# Reading an antibody interface with a DUF2325 protein

The target was a bacterial DUF2325 domain-containing protein, possibly just one domain of it. The antibody Fv was modelled against a site combining a hydrophobic patch, an arginine-bearing helix end and the C-terminal stretch.

Target sequence: MQISLIGGLDRLQRHYREEAQKLGIELRVYNTAETNLAAKVSHCQAVLLLTGKISHRARREVMKVARAQRIPVSMSHQCGVCAVRDCLNCLQQQGATRS

Starting Fv: VH: QVQLVQSGAEVKKPGASVKVSCKASGYTFTDYDIPWMRQAPGQGLEWMGWIGPEDGVTKYADKFQGRVTFTLDTSISTAYMELSRLRSDDTAVYYCARWTRGLRTSDYWGQGTLVTVSS VL: DVVMTQSPLSLPVTLGQPASISCRSSQSLYFFKIMSYLHWYLQKPGQSPQLLIYKASNRFSGVPDRFSGSGSGTDFTLKISRVEAEDVGVYYCMQTLYPSPTFGQGTKLEIK

Structure prediction before any mutation:
């Protein structure tokens, strides 16, 4: 299972990947300087957006693709490792069901 | 009480277009995406794409990109599928369905619309 | 695209006997390794498909408990504990984890 992480702090990328690895997830980390984010996220099964570190344009681009491809999205204004862990848990709960 | 009622069977010549309607009732139309599938005679099911009634966002399967268009009339809770430049291998029963996000699959299907393409 | 492979494609069964249908995915259907986005449908003769089992093992509303789904990842099984006349039709597995959901070829269940 592959998840795209958009935004965050470059110095934390290893720690982000370690949290995802605990859940058996391959995490692909992209910063807001990446071009063509839509194409890069279009093959993943979920997206994490750390909205405190992304532009409004990048957010809109990613959200448009994710909606069109029915890719679930979890968001946080925070960019710490705990925020990523919470986003991953939220995505996991979405998969469990909606009553 | 959930129902999706499709338009009647159609016979078309190669090169023509067809537009199939799908009228929904018994639920809030804008809460559920509408996928479209087809089934050639004696064959399996094939996914064509979907449309979201809330936001009008579409996704088409690559095979149909450029030939199929999904549209809506939310005032009458109706979805439409138009397939252009018809070929004989487009002969199939066409289905609309209701996509339920919690199940991540279709729970209720229309009755199907037979489209026959013959010269 | 994710290829879904069903076995057998034709399944003659005596009334009251068990039946088992296999579905294999070309890619893992795990979501967080806690569930699989694999579903089962029955298309009775002359009818549209109806949902039987969602997320590998959950019976849809109104589905009799003689139907059960099992498996995870790439290998899935639908079981009917005692086949009834109303169970005749074509059974499809379907994956919805990857974009462009895909169906298996179908398994035609008949009473012999």
């Amino acid at each position: 299972m592959q998840i795209s992480l958009i935004g965050g702090l470059d110095r934390l990328q290893r720690h982000y990947r370690e949290e995802a690895q605990k859940l058996g997830i391959e995490l692909r980390v992209y910063n807001t300087a990446e071009t063509n984010l839509a194409a890069k996220v279009s093959h993943c099964q979920a997206v994490l957006l750390l909205t405190g570190k992304i532009s409004h344009r990048a957010r809109r681009e990613v959200m448009k693709v994710a909606r069109a491809q029915r890719i679930p999205v979890s968001m946080s204004h925070q960019c710490g490792v705990c925020a990523v862990r919470d986003c991953l848990n939220c995505l996991q709960q979405q998969g469990a069901t909606r009553s | 009480q959930v129902q999706l009622v499709q338009s009647g069977a159609e016979v078309k010549k190669p090169g023509a277009s067809v537009k199939v309607s799908c009228k929904a009732s018994g639920y809030t139309f804008t809460d559920y995406d509408i996928p479209w599938m087809r089934q050639a005679p004696g064959q399996g099911l094939e996914w064509m794409g979907w449309i979201g009634p809330e936001d009008g966002v579409t996704k088409y399967a690559d095979k149909f990109q450029g030939r199929v268009t999904f549209t809506l009339d939310t005032s009458i809770s109706t979805a439409y599928m138009e397939l252009s430049r018809l070929r004989s291998d487009d002969t199939a029963v066409y289905y609309c369905a209701r996509w339920t996000r919690g199940l991540r699959t279709s729970d209720y299907w229309g009755q199907g619309t037979l489209v026959t393409v013959s010269s | 695209d994710v290829v879904m492979t069903q076995s057998p494609l034709s399944l003659p069964v005596t009334l009251g006997q068990p039946a088992s249908i296999s579905c294999r995915s070309s890619q893992s259907l795990y979501f967080f390794k806690i569930m699989s986005y694999l579903h089962w449908y029955l298309q009775k003769p002359g009818q549209s498909p109806q949902l039987l089992i969602y997320k590998a093992s959950n019976r849809f509303s109104g589905v009799p408990d003689r139907f059960s789904g099992s498996g995870s990842g790439t290998d899935f099984t639908l079981k009917i504990s005692r086949v009834e006349a109303e169970d005749v039709g074509v059974y499809y597995c379907m994956q919805t984890l990857y974009p462009s959901p895909t169906f298996g070829q179908g398994t035609k269940l008949e009473i012999k």

H: and L: mark the antibody's heavy and light chains, each numbered sequentially, and unprefixed residues belong to the target. All structures and binding outcomes here were computed, not measured. Each candidate was compared with the baseline, the best design up to then, and its substitutions were kept only where stated.

## 1. H:I51E and L:K55N

H:I51 grazed R70, while L:K55 hydrogen-bonded to the G95 backbone. Together, these substitutions in the binding region were predicted to disfavor binding. No reliable pose emerged. Losing the lysine's reach or putting charge at a hydrophobic position could have been responsible.

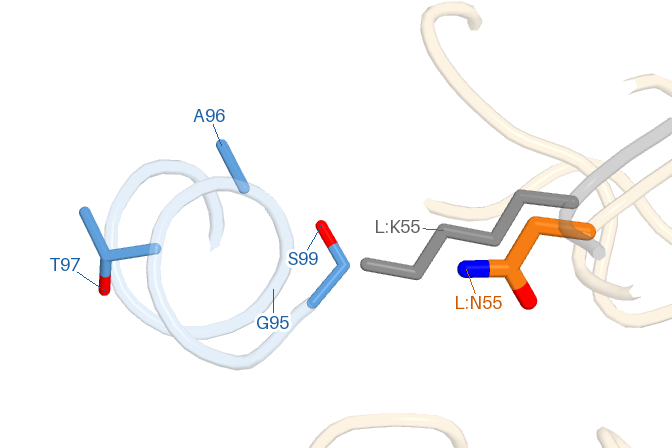
L:K55N near G95, A96, T97 and S99, with the old side chain gray, the new one orange and target residues blue. Each close-up shows one of several predicted models, with close polar atoms joined by dashes; the text goes by what most predictions agree on, which may be fewer bonds.

## 2. H:T100L

H:T100, in CDR-H3, had no consistent target contact. The H:T100L variant was predicted to bind less avidly than the baseline. Its placement was uncertain, and the contacts did not explain the result.

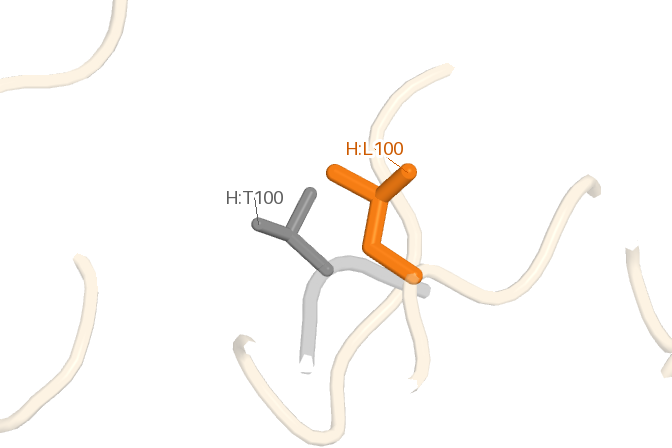
H:T100L, with no target residue close enough to draw.

## 3. H:D33N

H:D33, in CDR-H1, formed salt bridges with R67 and R70. H:D33N probably impaired binding, by the prediction. The complex could not be placed confidently. Asparagine keeps aspartate's size but is neutral, suggesting that the charge mattered.

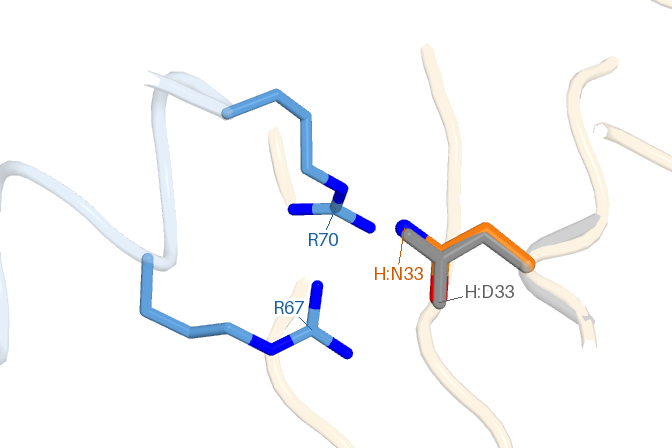
H:D33N overlaid on the baseline pose, beside R67 and R70.

## 4. H:W50Y and H:G102R

H:W50 lay against R70 and hydrogen-bonded to the A68 backbone, while H:G102 brushed T97 and R98. The pair was computed to disfavor binding and gave no dependable pose. Tyrosine may have missed the indole's hydrogen bond, or the added arginine may have repelled R98.

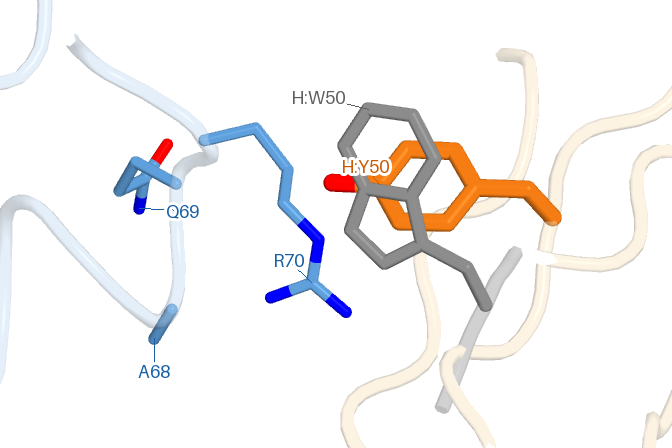
H:W50Y beside A68, Q69 and R70.

## 5. L:F31H

L:F31, in CDR-L1, rested against M1, L91 and G95. The L:F31H variant was expected to bind less avidly than the baseline. Its contacts were unresolved, but a smaller, more polar ring plausibly suited this largely nonpolar surface less well.

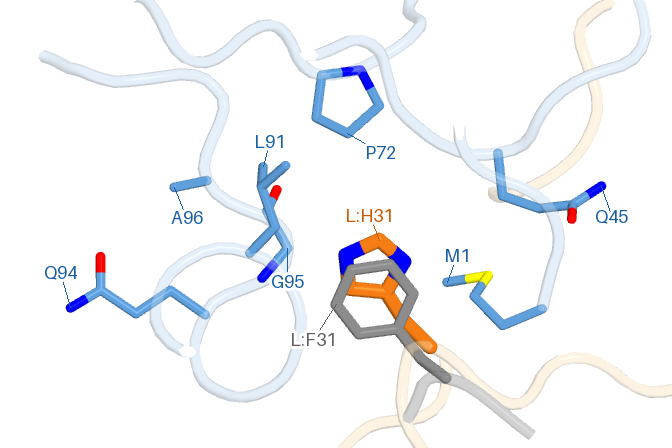
L:F31H among target residues including M1, P72, L91 and G95.

## 6. H:I51P

H:I51, in CDR-H2, made only glancing contact with R70. H:I51P probably impaired binding in the model, and no convincing pose resulted. Proline removes a backbone hydrogen-bond donor and may have distorted the strand carrying H:W50.

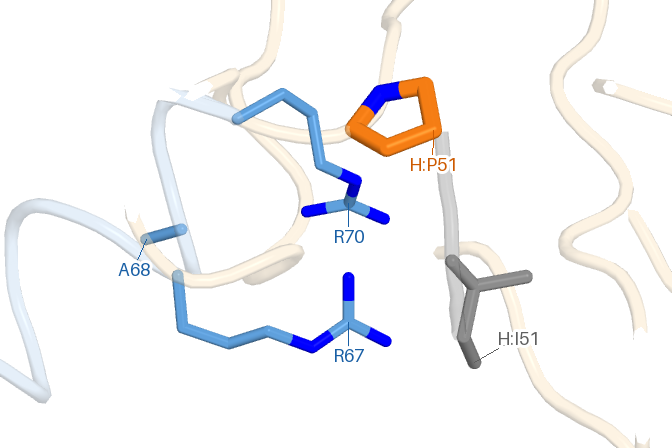
H:I51P overlaid on the baseline pose, near R67, A68 and R70.

## 7. H:R104W

H:R104, in CDR-H3, hydrogen-bonded to the R70 backbone. Tryptophan here was predicted to disfavor binding, leaving the docking uncertain. Its rigid ring may have been unable to reach the backbone as flexible arginine did.

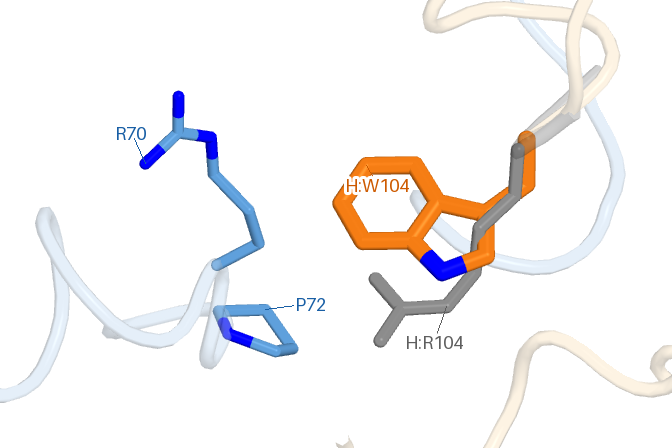
H:R104W overlaid on the baseline pose, beside R70 and P72.

## 8. H:V57I and H:T58I

In CDR-H2, H:V57 sat against R67 and A68, and H:T58 skimmed A68. The double variant was predicted to bind more avidly and became the baseline.

Both isoleucines kept their predecessors' partners, while L:P99 gained contact with Q69. Extra hydrocarbon may have improved the fit around the helix end, though neither substitution could be credited separately.

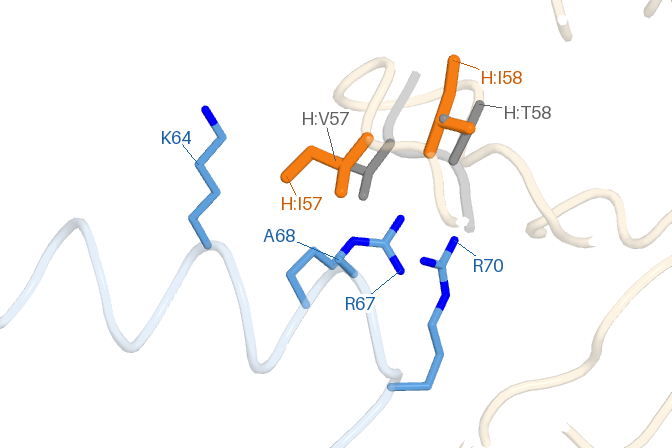
H:V57I and H:T58I near K64, R67, A68 and R70.

## 9. H:I57V and L:F32L

H:I57 contacted R67 and A68, while L:F32 nestled among M1, I3, L23, I25, L88, L91 and Q92. The pair greatly impaired predicted binding and yielded no trustworthy pose. Leucine may have underfilled the hydrophobic patch, but the return to valine could also have contributed.

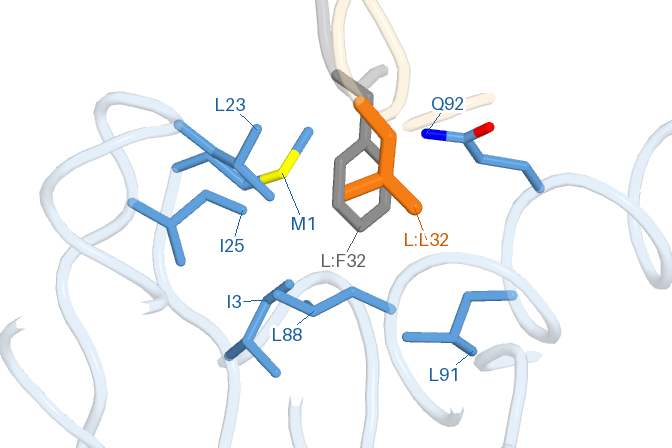
L:F32L among M1, I3, L23, I25, L88, L91 and Q92.

## 10. H:I58F and L:I34V

H:I58 lightly touched A68, and L:I34 leaned on Q92. These substitutions were computed to disfavor binding strongly. Without a reliable pose, crowding by phenylalanine and lost packing from the shorter valine both remained possible.

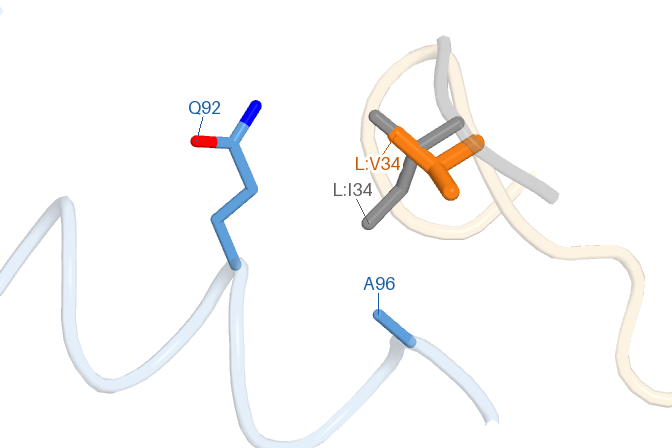
L:I34V beside Q92 and A96.

## 11. L:Y54R

The framework residue L:Y54 hydrogen-bonded to R98. The L:Y54R variant was expected to bind far less avidly than the baseline. No clear arrangement emerged. Replacing an aromatic neighbor of R98 with a positive charge probably removed a useful surface and added repulsion.

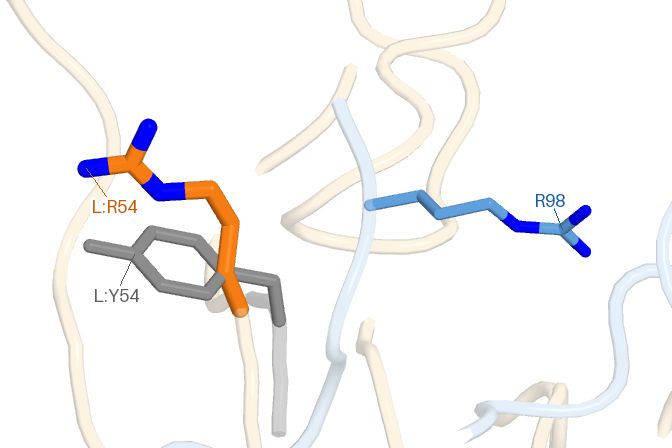
L:Y54R beside R98.

## 12. H:R101K

H:R101, in CDR-H3, held its positive charge close to R67. By the prediction, H:R101K probably improved binding, and it was carried forward.

The lysine made no persistent target contact. Although still positive, it apparently stayed clear of R67, so the benefit may have come from relieving repulsion.

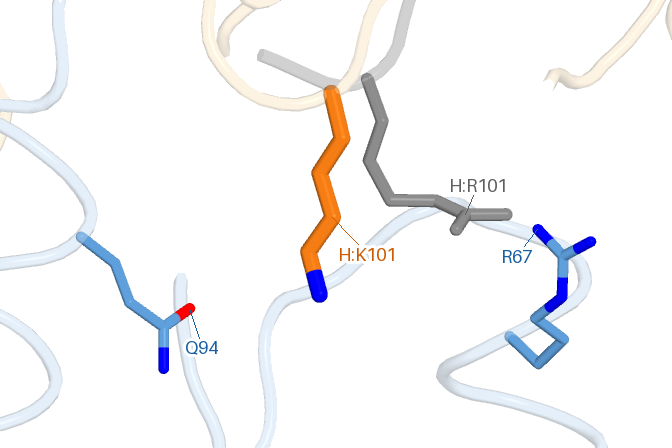
H:R101K with R67 and Q94.

## 13. H:I57W and L:Y54E

H:I57 lay against R67 and A68, while L:Y54 packed against R98 and hydrogen-bonded to its backbone. The combination was predicted to disfavor binding strongly, with no dependable pose. Tryptophan may have been too bulky, and glutamate gave up the aromatic ring, but this candidate could not separate those effects.

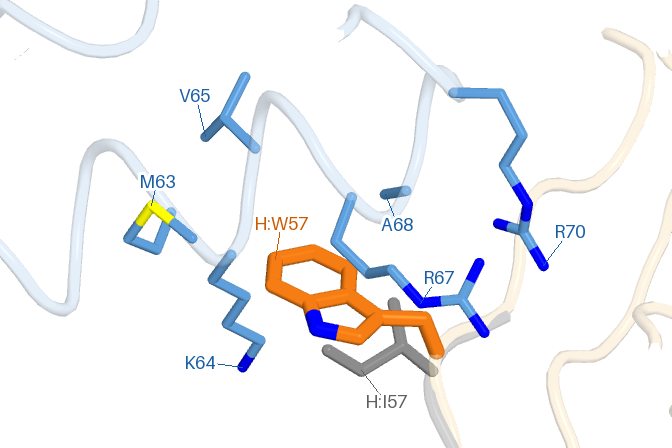
H:I57W overlaid on the baseline pose, near residues including K64, R67, A68 and R70.

## 14. H:R104Y

H:R104 still hydrogen-bonded to the R70 backbone. The H:R104Y variant was expected to bind far less avidly than the baseline, and its placement was unresolved. As with tryptophan, an aromatic side chain seemed a poor replacement for arginine's long, flexible donor.

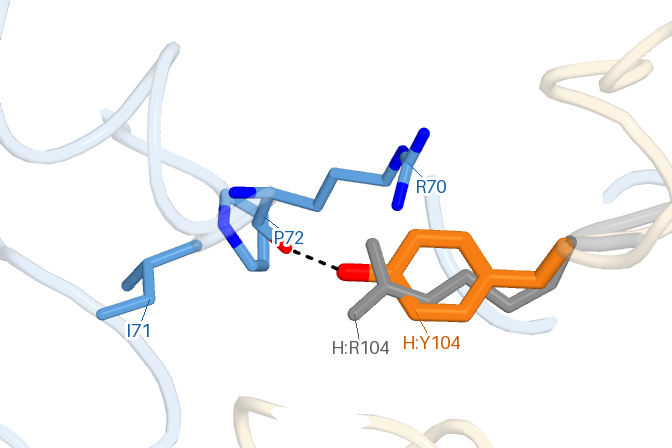
H:R104Y beside R70, I71 and P72.

## 15. L:Y54E

This time L:Y54, which lay against R98 and bonded to its backbone, was changed alone. L:Y54E greatly impaired computed binding.

The glutamate kept contact with R98 and even formed a salt bridge to it. Elsewhere, H:D55 gained a bridge to R70 and H:K101 touched S99. However, the H:D33 bridge to R67 disappeared, as did hydrogen bonds from H:W50 to A68 and H:G102 to S99. The antibody's H:R98 also approached the target's R98. The new charge pair apparently came with a shifted interface that cost more than it gained.

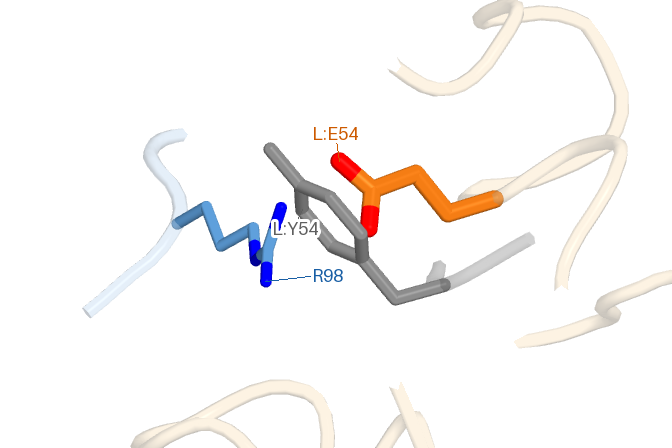
L:Y54E beside R98.

## 16. L:F31Y

In this baseline, L:F31 contacted M1, P72 and G95. L:F31Y within the binding region was predicted to favor binding and was kept.

Tyrosine packed against M1, L91 and G95 and hydrogen-bonded to the L91 backbone. H:T100 gained contact with S99, while L:Y54 lost its packing against R98. Unlike histidine, tyrosine added a donor while retaining a six-membered ring, which probably explained the difference.

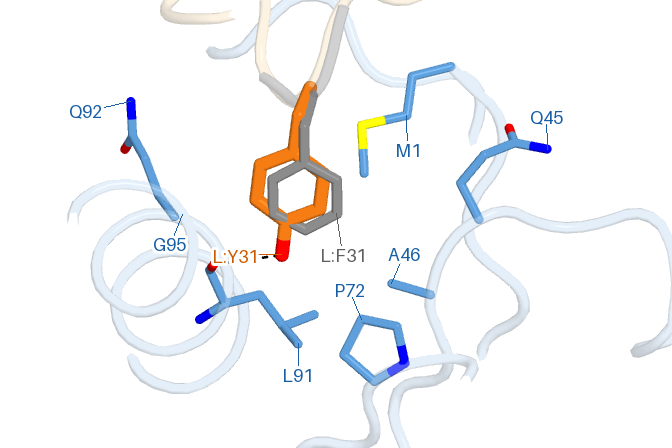
L:F31Y among target residues including M1, P72, L91 and G95.

## 17. L:Y31W and L:M35Y

L:Y31 contacted M1, L91 and G95, with its hydrogen bond to L91, and L:M35 touched G95. The double variant was expected to bind more avidly and became the baseline.

Tryptophan preserved the backbone hydrogen bond and spread across M1, Q45, A46, P72, L91 and Q92. L:Y35 covered G95 and A96. L:Y54 regained its packing against R98, and H:T100 left S99. Broader aromatic coverage plausibly helped, although neither substitution was tested alone.

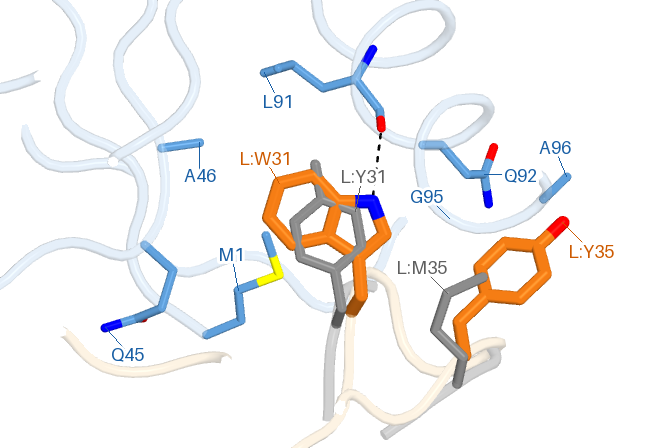
L:Y31W and L:M35Y with M1, Q45, A46, L91, Q92, G95 and A96.

## 18. H:G102Y and L:Y35H

H:G102 grazed T97 and S99, while L:Y35 covered G95 and A96. The pair probably impaired binding, according to the prediction.

H:Y102 contacted G95, T97 and R98, hydrogen-bonding to R98, and H:W99 reached R70. But L:H35 only brushed Q94 and G95, and packing was lost between H:D55 and R67, H:L103 and R98, and L:W31 and Q45. Those losses may have outweighed the gains.

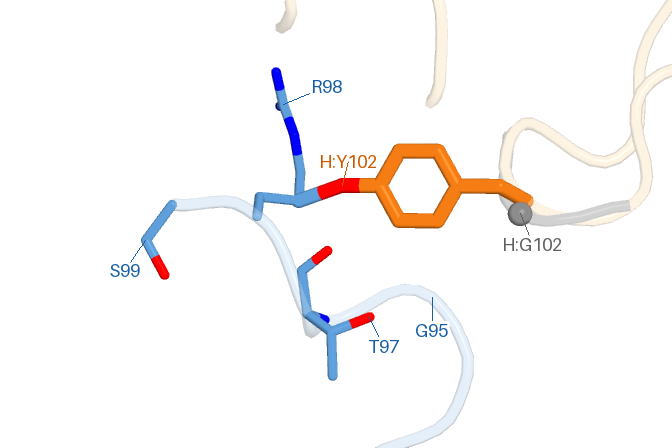
H:G102Y beside G95, T97, R98 and S99.

## The resulting design and its lessons

Candidate 17 was best overall, with far better predicted binding than the start and a confidently modelled interface. Relative to the start, it carried H:V57I, H:T58I, H:R101K, L:F31W and L:M35Y.

Final Fv: VH: QVQLVQSGAEVKKPGASVKVSCKASGYTFTDYDIPWMRQAPGQGLEWMGWIGPEDGIIKYADKFQGRVTFTLDTSISTAYMELSRLRSDDTAVYYCARWTKGLRTSDYWGQGTLVTVSS VL: DVVMTQSPLSLPVTLGQPASISCRSSQSLYWFKIYSYLHWYLQKPGQSPQLLIYKASNRFSGVPDRFSGSGSGTDFTLKISRVEAEDVGVYYCMQTLYPSPTFGQGTKLEIK

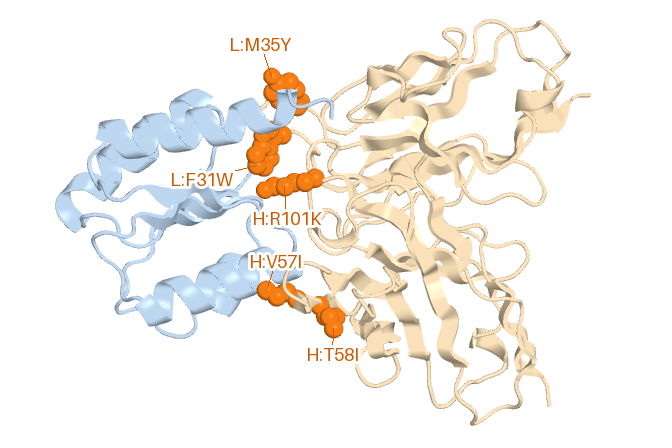
The whole final complex, with the target pale blue, the antibody pale orange and side chains differing from the start as orange spheres.

Around R67, A68 and R70, the predictions favored a heavy chain with acidic H:D33 and H:D55, backbone-directed hydrogen bonds from H:W50 and H:R104, and a medium-sized aliphatic residue at H:57. Lysine was preferred to arginine at H:101.

On the light chain, they favored aromatics: L:F32 in the hydrophobic patch, a large ring with a donor for the L91 backbone at L:31, L:Y35 over G95 and A96, and L:Y54 against R98. L:I34 and L:K55 supported these through Q92 and the G95 and T97 backbones, respectively.

The predictions argued against neutralizing H:D33, placing histidine at L:31, proline at H:51 or leucine at H:100, using aromatics at H:104, and putting either charge at L:54, even where a salt bridge could form.